# Shaping a nanobody against a response regulator

The target is a response regulator from Pseudomonadota.

Target sequence: MNATSSPRQDRIVVVDDDARIRDLLRRYLTQEGFDVLLAEDAKALARLQTRETIDLIVLDLMLPGKDGLSICR

Starting nanobody, numbered sequentially along the chain: QVQLVESGGGLVRTGGSLRLSCAASGSIFRLNIWKWYRQAPGLQREWIATILGNDEGMYASSVEGRFTGSRENEETVYLYLNNLEPEDTAVYYCEVYDIIRNQSYWGQGTQVTVSS

A model of the two together, with the target as the first chain:
């Protein structure tokens, strides 16, 4: 992250296969001051990771059994 | 460490209303996602609402139009349950996902019982 003398928004990737969720989170996170990228699946995420500096990844929050919440159980 | 406490459950007649609350103890980053779930006896836990800090929310079709979530502040959310039916009887759980820490916290649940 190269934010030494010029402001740069932190970059978040939202990964979710539901377009409504991606759009909802994009609006919210953009309002909170983040640069937001979208990915519909892990393959799209992997492509972004090879091309972009990503500060944070938000995973499949609505999918049963496979979101970060399922892992915490 | 964050702990969530749900409250506001109870016994209510069909057609009645309740306000559930979920309060976090401890620090949560401002960037978070609140969700409500419920689990009726013998059924799987069901997602019912997602509430964001920009007053946007998303609801399951089974409760849309009857339930409304709102964020009171960065540590507290409400779920207004209106026009309750016996089928809404369940333990209601809240969850907060801290985006920065990539960590979810869960409450122990609050019982809602709707009598006919």
């Amino acid at each position: 992250m190269n934010a030494t003398s010029s402001p740069r928004q932190d970059r978040i990737v939202v990964v979710d296969d539901d377009a409504r969720i991606r759009d909802l989170l994009r609006r919210y996170l953009t309002q909170e001051g983040f640069d937001v990228l979208l990915a519909e699946d892990a393959k799209a995420l992997a492509r972004l990771q090879t091309r972009e500096t990503i500060d944070l990844i938000v995973l499949d929050l609505m999918l049963p059994g496979k979101d970060g919440l399922s892992i915490c159980r | 460490q964050v702990q969530l406490v749900e409250s506001g459950g109870g016994l209510v007649r069909t057609g009645g209303s309740l306000r559930l609350s979920c309060a976090a103890s401890g620090s949560i980053f401002r960037l978070n996602i609140w969700k409500w779930y419920r689990q009726a006896p013998g059924l799987q836990r069901e997602w019912i609402a997602t509430i964001l800090g920009n007053d946007e929310g998303m609801y399951a079709s089974s409760v849309e139009g009857r339930f409304t979530g709102s964020r009171e502040n960065e540590e507290t959310v409400y779920l207004y349950l209106n026009n309750l039916e016996p089928e809404d009887t369940a333990v209601y759980y809240c969850e907060v996902y801290d985006i920065i820490r990539n960590q979810s916290y869960w409450g122990q649940g609050t019982q809602v019982t709707v009598s006919s």

Every structure and outcome here comes from a computer prediction, and none has been measured in an experiment.

## The CDR loops around target Y28, F34 and L56

The starting binder has no reliable pose, so its L31 has no contacts we can assign. What does L31V in CDR1 do?

Result: The variant is predicted to bind more tightly and becomes the parent sequence. V31 rests against target Y28, E32 and F34, where a shorter branched side chain probably fits better.

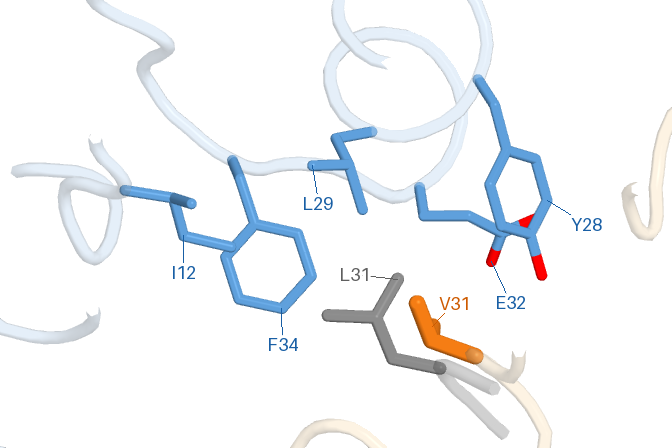
L31V near target Y28, E32 and F34, with the old side chain gray, the new one orange and target residues blue. Here and below, any dashes link polar atoms that lie close in one sampled model; a bond that most other predictions lack is treated as absent in the text.

In CDR3, binder I99 lies against target L56, while I100 grazes target F34 and L56. What if both turn polar, through I99N and I100Q?

Result: The calculation disfavors the pair and finds no dependable pose. Losing nonpolar surface may be the cause, though neither replacement can be blamed alone.

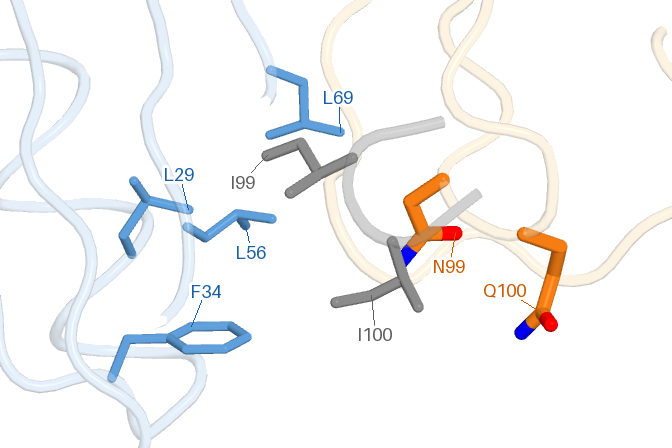
I99N and I100Q laid onto the parent's pose, near target L29, F34 and L56.

Binder G53 in CDR2 just brushes target Y28. How does G53I fare?

Result: It is expected to hurt, and the binder's placement becomes uncertain. The loop may need glycine's small size or backbone freedom.

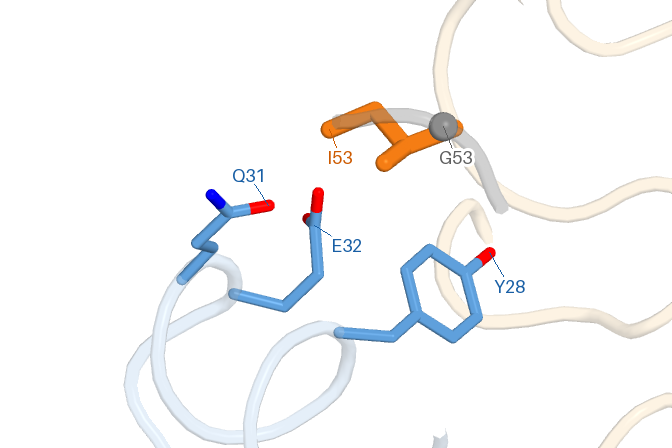
G53I beside target Y28, Q31 and E32.

Binder N102 in CDR3 makes only faint contact with target L69. What happens when N102Q lengthens it by one carbon?

Result: N102Q is predicted to stabilize the complex and is kept. The pose shifts, and Q102 meets target L56 and hydrogen bonds to the backbone of target I57. The extra reach likely brings the amide to its partner.

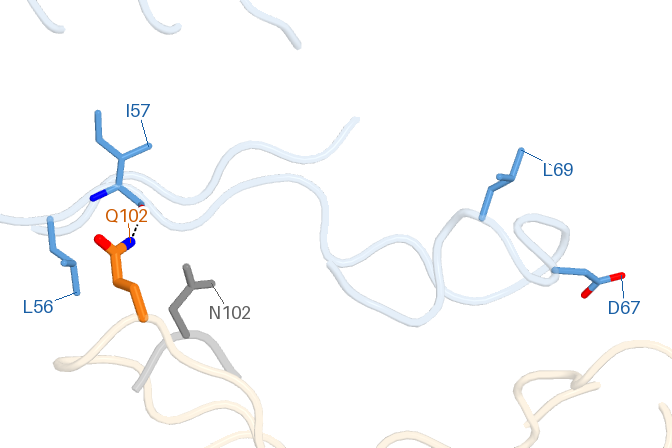
N102Q with target L56, I57 and L69.

Binder V31 now contacts target Y28, E32 and F34, and Q102 holds target L56 and I57. What follows from V31L together with Q102G?

Result: Weaker binding is predicted, with no trustworthy pose. This fits the earlier preferences for valine and glutamine, although the effects cannot be separated here.

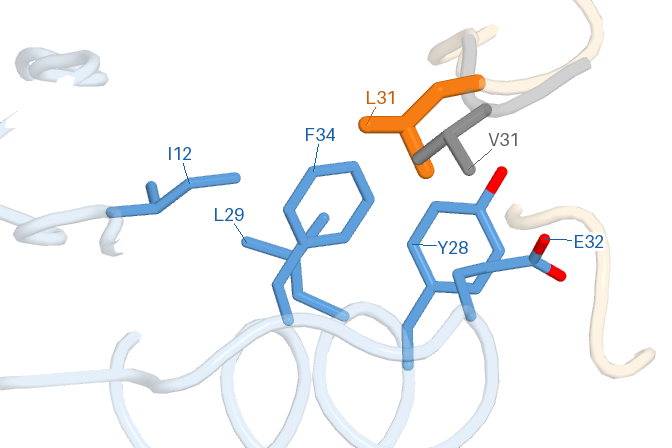
V31L among target Y28, E32 and F34.

Binder I100 skims target F34 and L56. Does adding a charge with I100R matter?

Result: The prediction is essentially unchanged, so the parent sequence stays. R100 still skims target L56. Elsewhere, binder W47 gains target M62 while binder M58 loses target L24, changes that may offset each other.

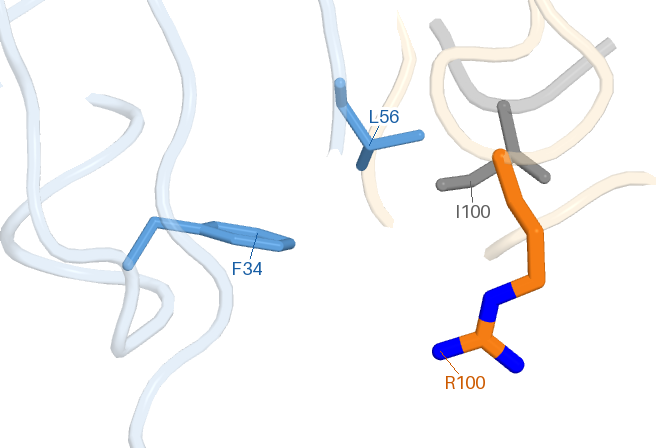
I100R near target F34 and L56.

What about V31A, which trims the binder side chain lying against target Y28, E32 and F34?

Result: The replacement is predicted to destabilize the complex. A31 retains only target F34. Valine seems to be the size that fits, with alanine too short and leucine perhaps too bulky.

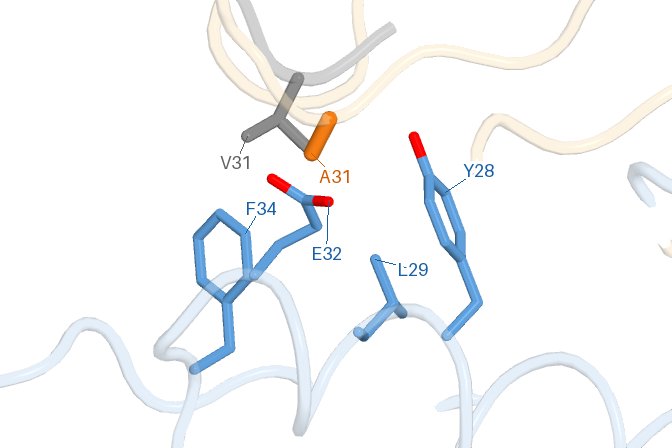
V31A with target Y28, E32 and F34.

## The target's helix face and the stretch from V58 to P64

Binder E56 in CDR2 contacts target L24 and forms a salt bridge with target R27, while S104 in CDR3 has no consistent partner. What do E56W and S104E do together?

Result: They are expected to hurt. In a shifted pose, W56 lies against target L24 and R27 without the salt bridge, binder N54 loses its packing against target Y28, and E104 finds no steady partner. Those losses may explain the outcome, but neither replacement is tested alone.

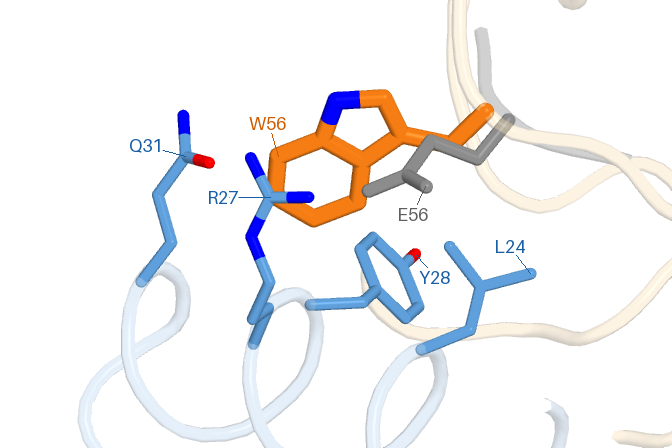
E56W beside target L24, R27 and Y28.

Binder K35 in CDR1 lightly touches the target loop at L61, M62 and L63. What does a ring do here, in K35Y?

Result: The calculation shows no clear preference, and lysine stays. Y35 hydrogen bonds to the backbone of target L61 and leans on L61 and P64. As the pose moves, binder M58 gains target M62 but binder I33 loses target L25, possibly an even trade.

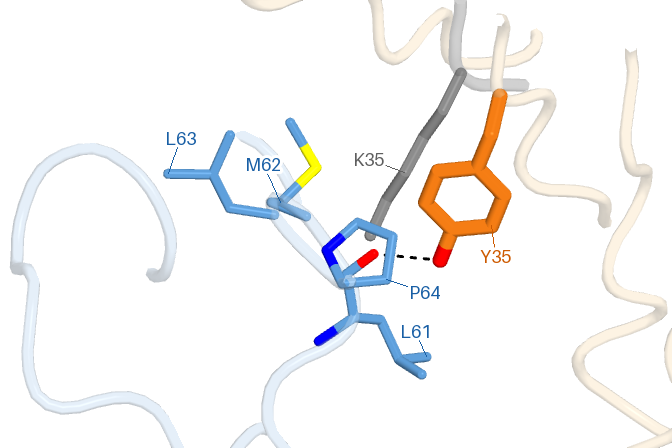
K35Y with target L61, M62, L63 and P64.

In CDR3, binder Y97 has no steady contact, and I100 grazes target F34 and L56. What comes of pairing Y97F with I100R?

Result: The pair is favored, and both enter the parent sequence. F97 packs against target V58, while R100 has no lasting contact. Binder W47 trades target P64 for M62, and binder M58 loses target L24. Since I100R alone changes little, Y97F is the likelier cause, perhaps because a ring without a hydroxyl suits the nonpolar strand.

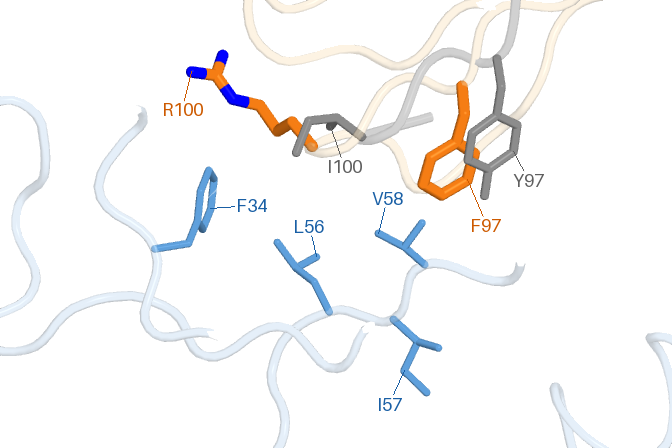
Y97F and I100R near target F34, L56 and V58.

Binder G53 brushes target Y28, and its neighbor N54 rests on that ring and hydrogen bonds to target Q31. How do G53S and N54S fare?

Result: This variant is predicted to bind more weakly. Neither serine keeps a steady contact, and binder W47 loses target M62. Serine may be too short at 54 or may restrict the loop at 53.

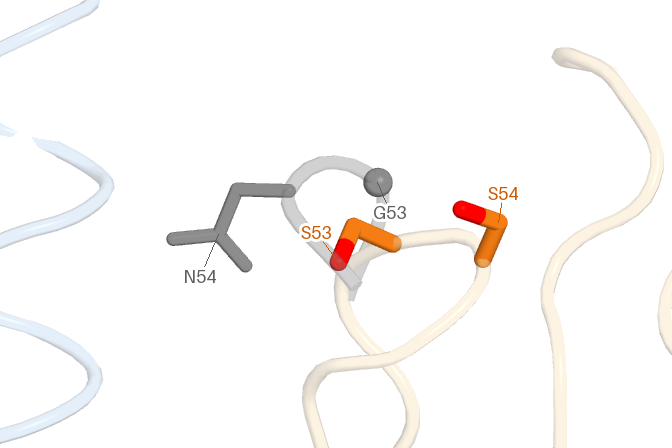
G53S and N54S, with the parent laid onto the new pose and no target residue close enough to draw.

Binder I33 in CDR1 sits against target L25 and V58. What happens with the larger I33W?

Result: The calculation disfavors it. W33 keeps both partners and adds target L61. In the shifted pose, binder Y37, M58 and I99 gain target P64, L24 and L56, respectively, but binder Q102 loses its hydrogen bond to target I57. Added packing apparently cannot make up for disturbing the existing fit.

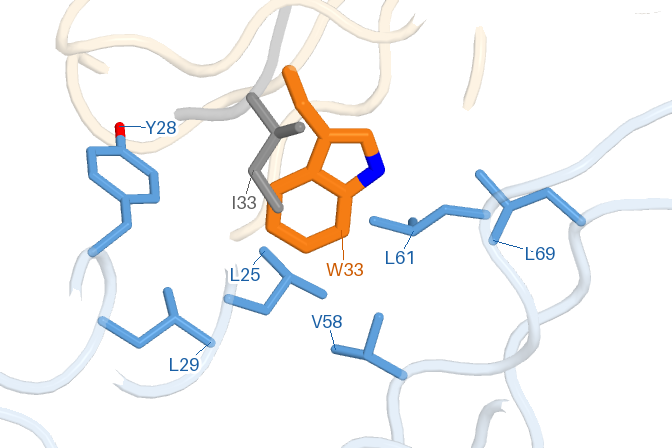
I33W among target L25, V58 and L61.

## CDR2 along the helix and CDR3 by the strands

Binder L52 contacts target L24, L25 and Y28, and binder M58 contacts target R20 and I21. What do you expect from L52V with M58E?

Result: Tighter binding is predicted, and both are carried forward. V52 keeps target L24 and Y28. E58 lies along target R20, I21 and L24 and forms a salt bridge with R20. Binder W47 gains target I21, binder T50 gains target L24, and the backbone of binder Y59 hydrogen bonds to target R20. Charge pairing plausibly contributes, though the smaller valine may too.

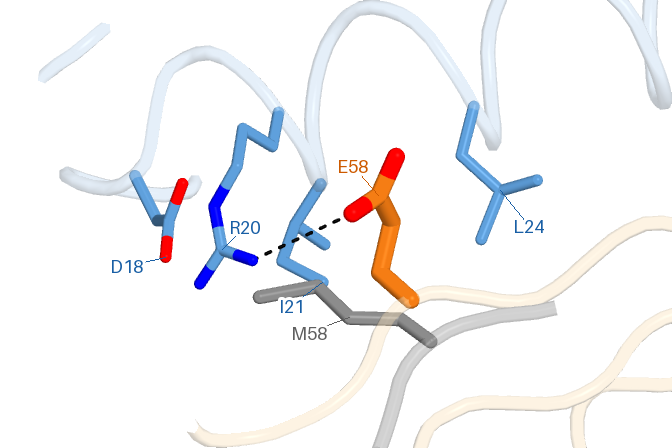
M58E beside target R20, I21 and L24.

Binder E56 touches target L24 and pairs with R27, while binder I99 now rests on target L29 and F34. Binder F29 and R101 lack steady partners. What if F29S, E56M, I99V and R101K arrive together?

Result: The set is expected to help and joins the parent sequence. M56 lies across target L24, R27 and Y28, and V99 lightly touches target I12, L29, F34 and L56. S29 and K101 remain unengaged, but binder R100 gains a salt bridge with target D10 and packing against F34. These gains may outweigh the lost bridge to R27, although no single replacement can take the credit.

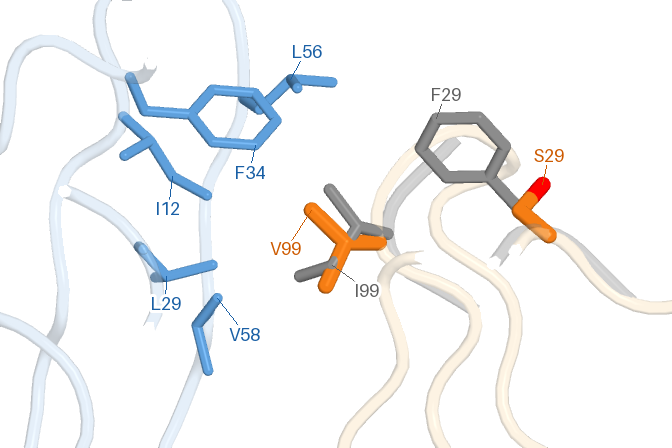
I99V and F29S, with target I12, L29, F34 and L56.

Binder E58 contacts target R20, I21 and L24 and pairs with the arginine's charge. How does E58Y compare?

Result: It is predicted to destabilize the complex. Y58 hydrogen bonds to target R20 and packs against R20 and I21, but binder T50 loses target L24 and binder Y59 loses its backbone bond to R20. A bulky neutral ring seems a poor substitute for the carboxylate.

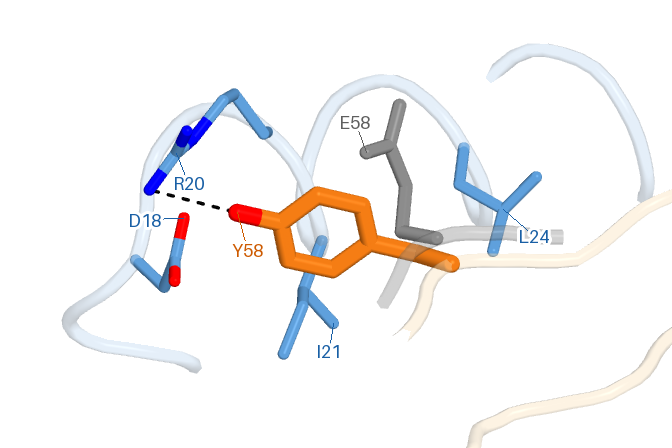
E58Y near target R20, I21 and L24.

Binder S104 only just reaches target L61. What does S104Q change?

Result: Predicted binding is about the same, and serine stays. Q104 makes no steady contact, suggesting that this position contributes little.

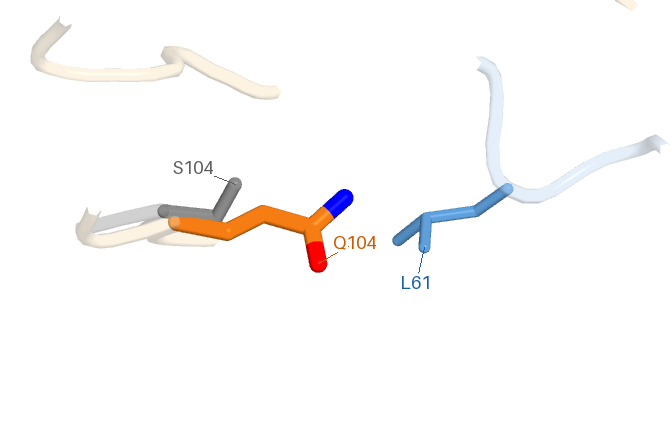
S104Q with target L61.

## The whole interface

The best design carries F29S, L31V, L52V, E56M, M58E, Y97F, I99V, I100R, R101K and N102Q. The calculation favors it far above the start and models its interface with confidence.

Final sequence: QVQLVESGGGLVRTGGSLRLSCAASGSISRVNIWKWYRQAPGLQREWIATIVGNDMGEYASSVEGRFTGSRENEETVYLYLNNLEPEDTAVYYCEVFDVRKQQSYWGQGTQVTVSS

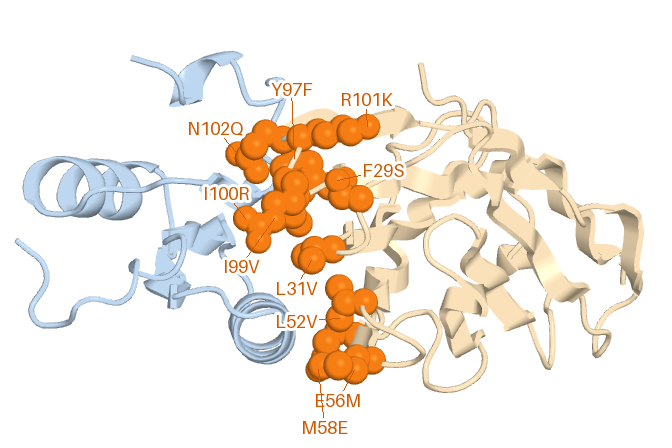
The final complex, with the target pale blue, the binder pale orange and side chains that differ from the start as orange spheres.

The predictions favor compact nonpolar side chains at the center of the site: binder V31 against target Y28, E32 and F34, and binder I33 against target L25 and V58. Nearby, binder R30 pairs with target E32, and the backbone of binder N32 bonds to target Y28. Binder W47, T50, V52 and M56 cover the target helix from I21 to Y28, while binder F97 supplies a nonpolar ring for target V58.

Around this packing, the favored design places an acid at binder 58 for target R20, an arginine at binder 100 for target D10, and a glutamine at binder 102 that reaches the backbone of target I57.

The calculation disfavors alanine or leucine at binder 31, tryptophan at 33, isoleucine at 53 and tyrosine at 58. It also disfavors the paired replacements I99N with I100Q, G53S with N54S, and E56W with S104E. Above all, it tends to prefer side chains that fit without displacing existing hydrogen bonds and salt bridges over those that simply add bulk.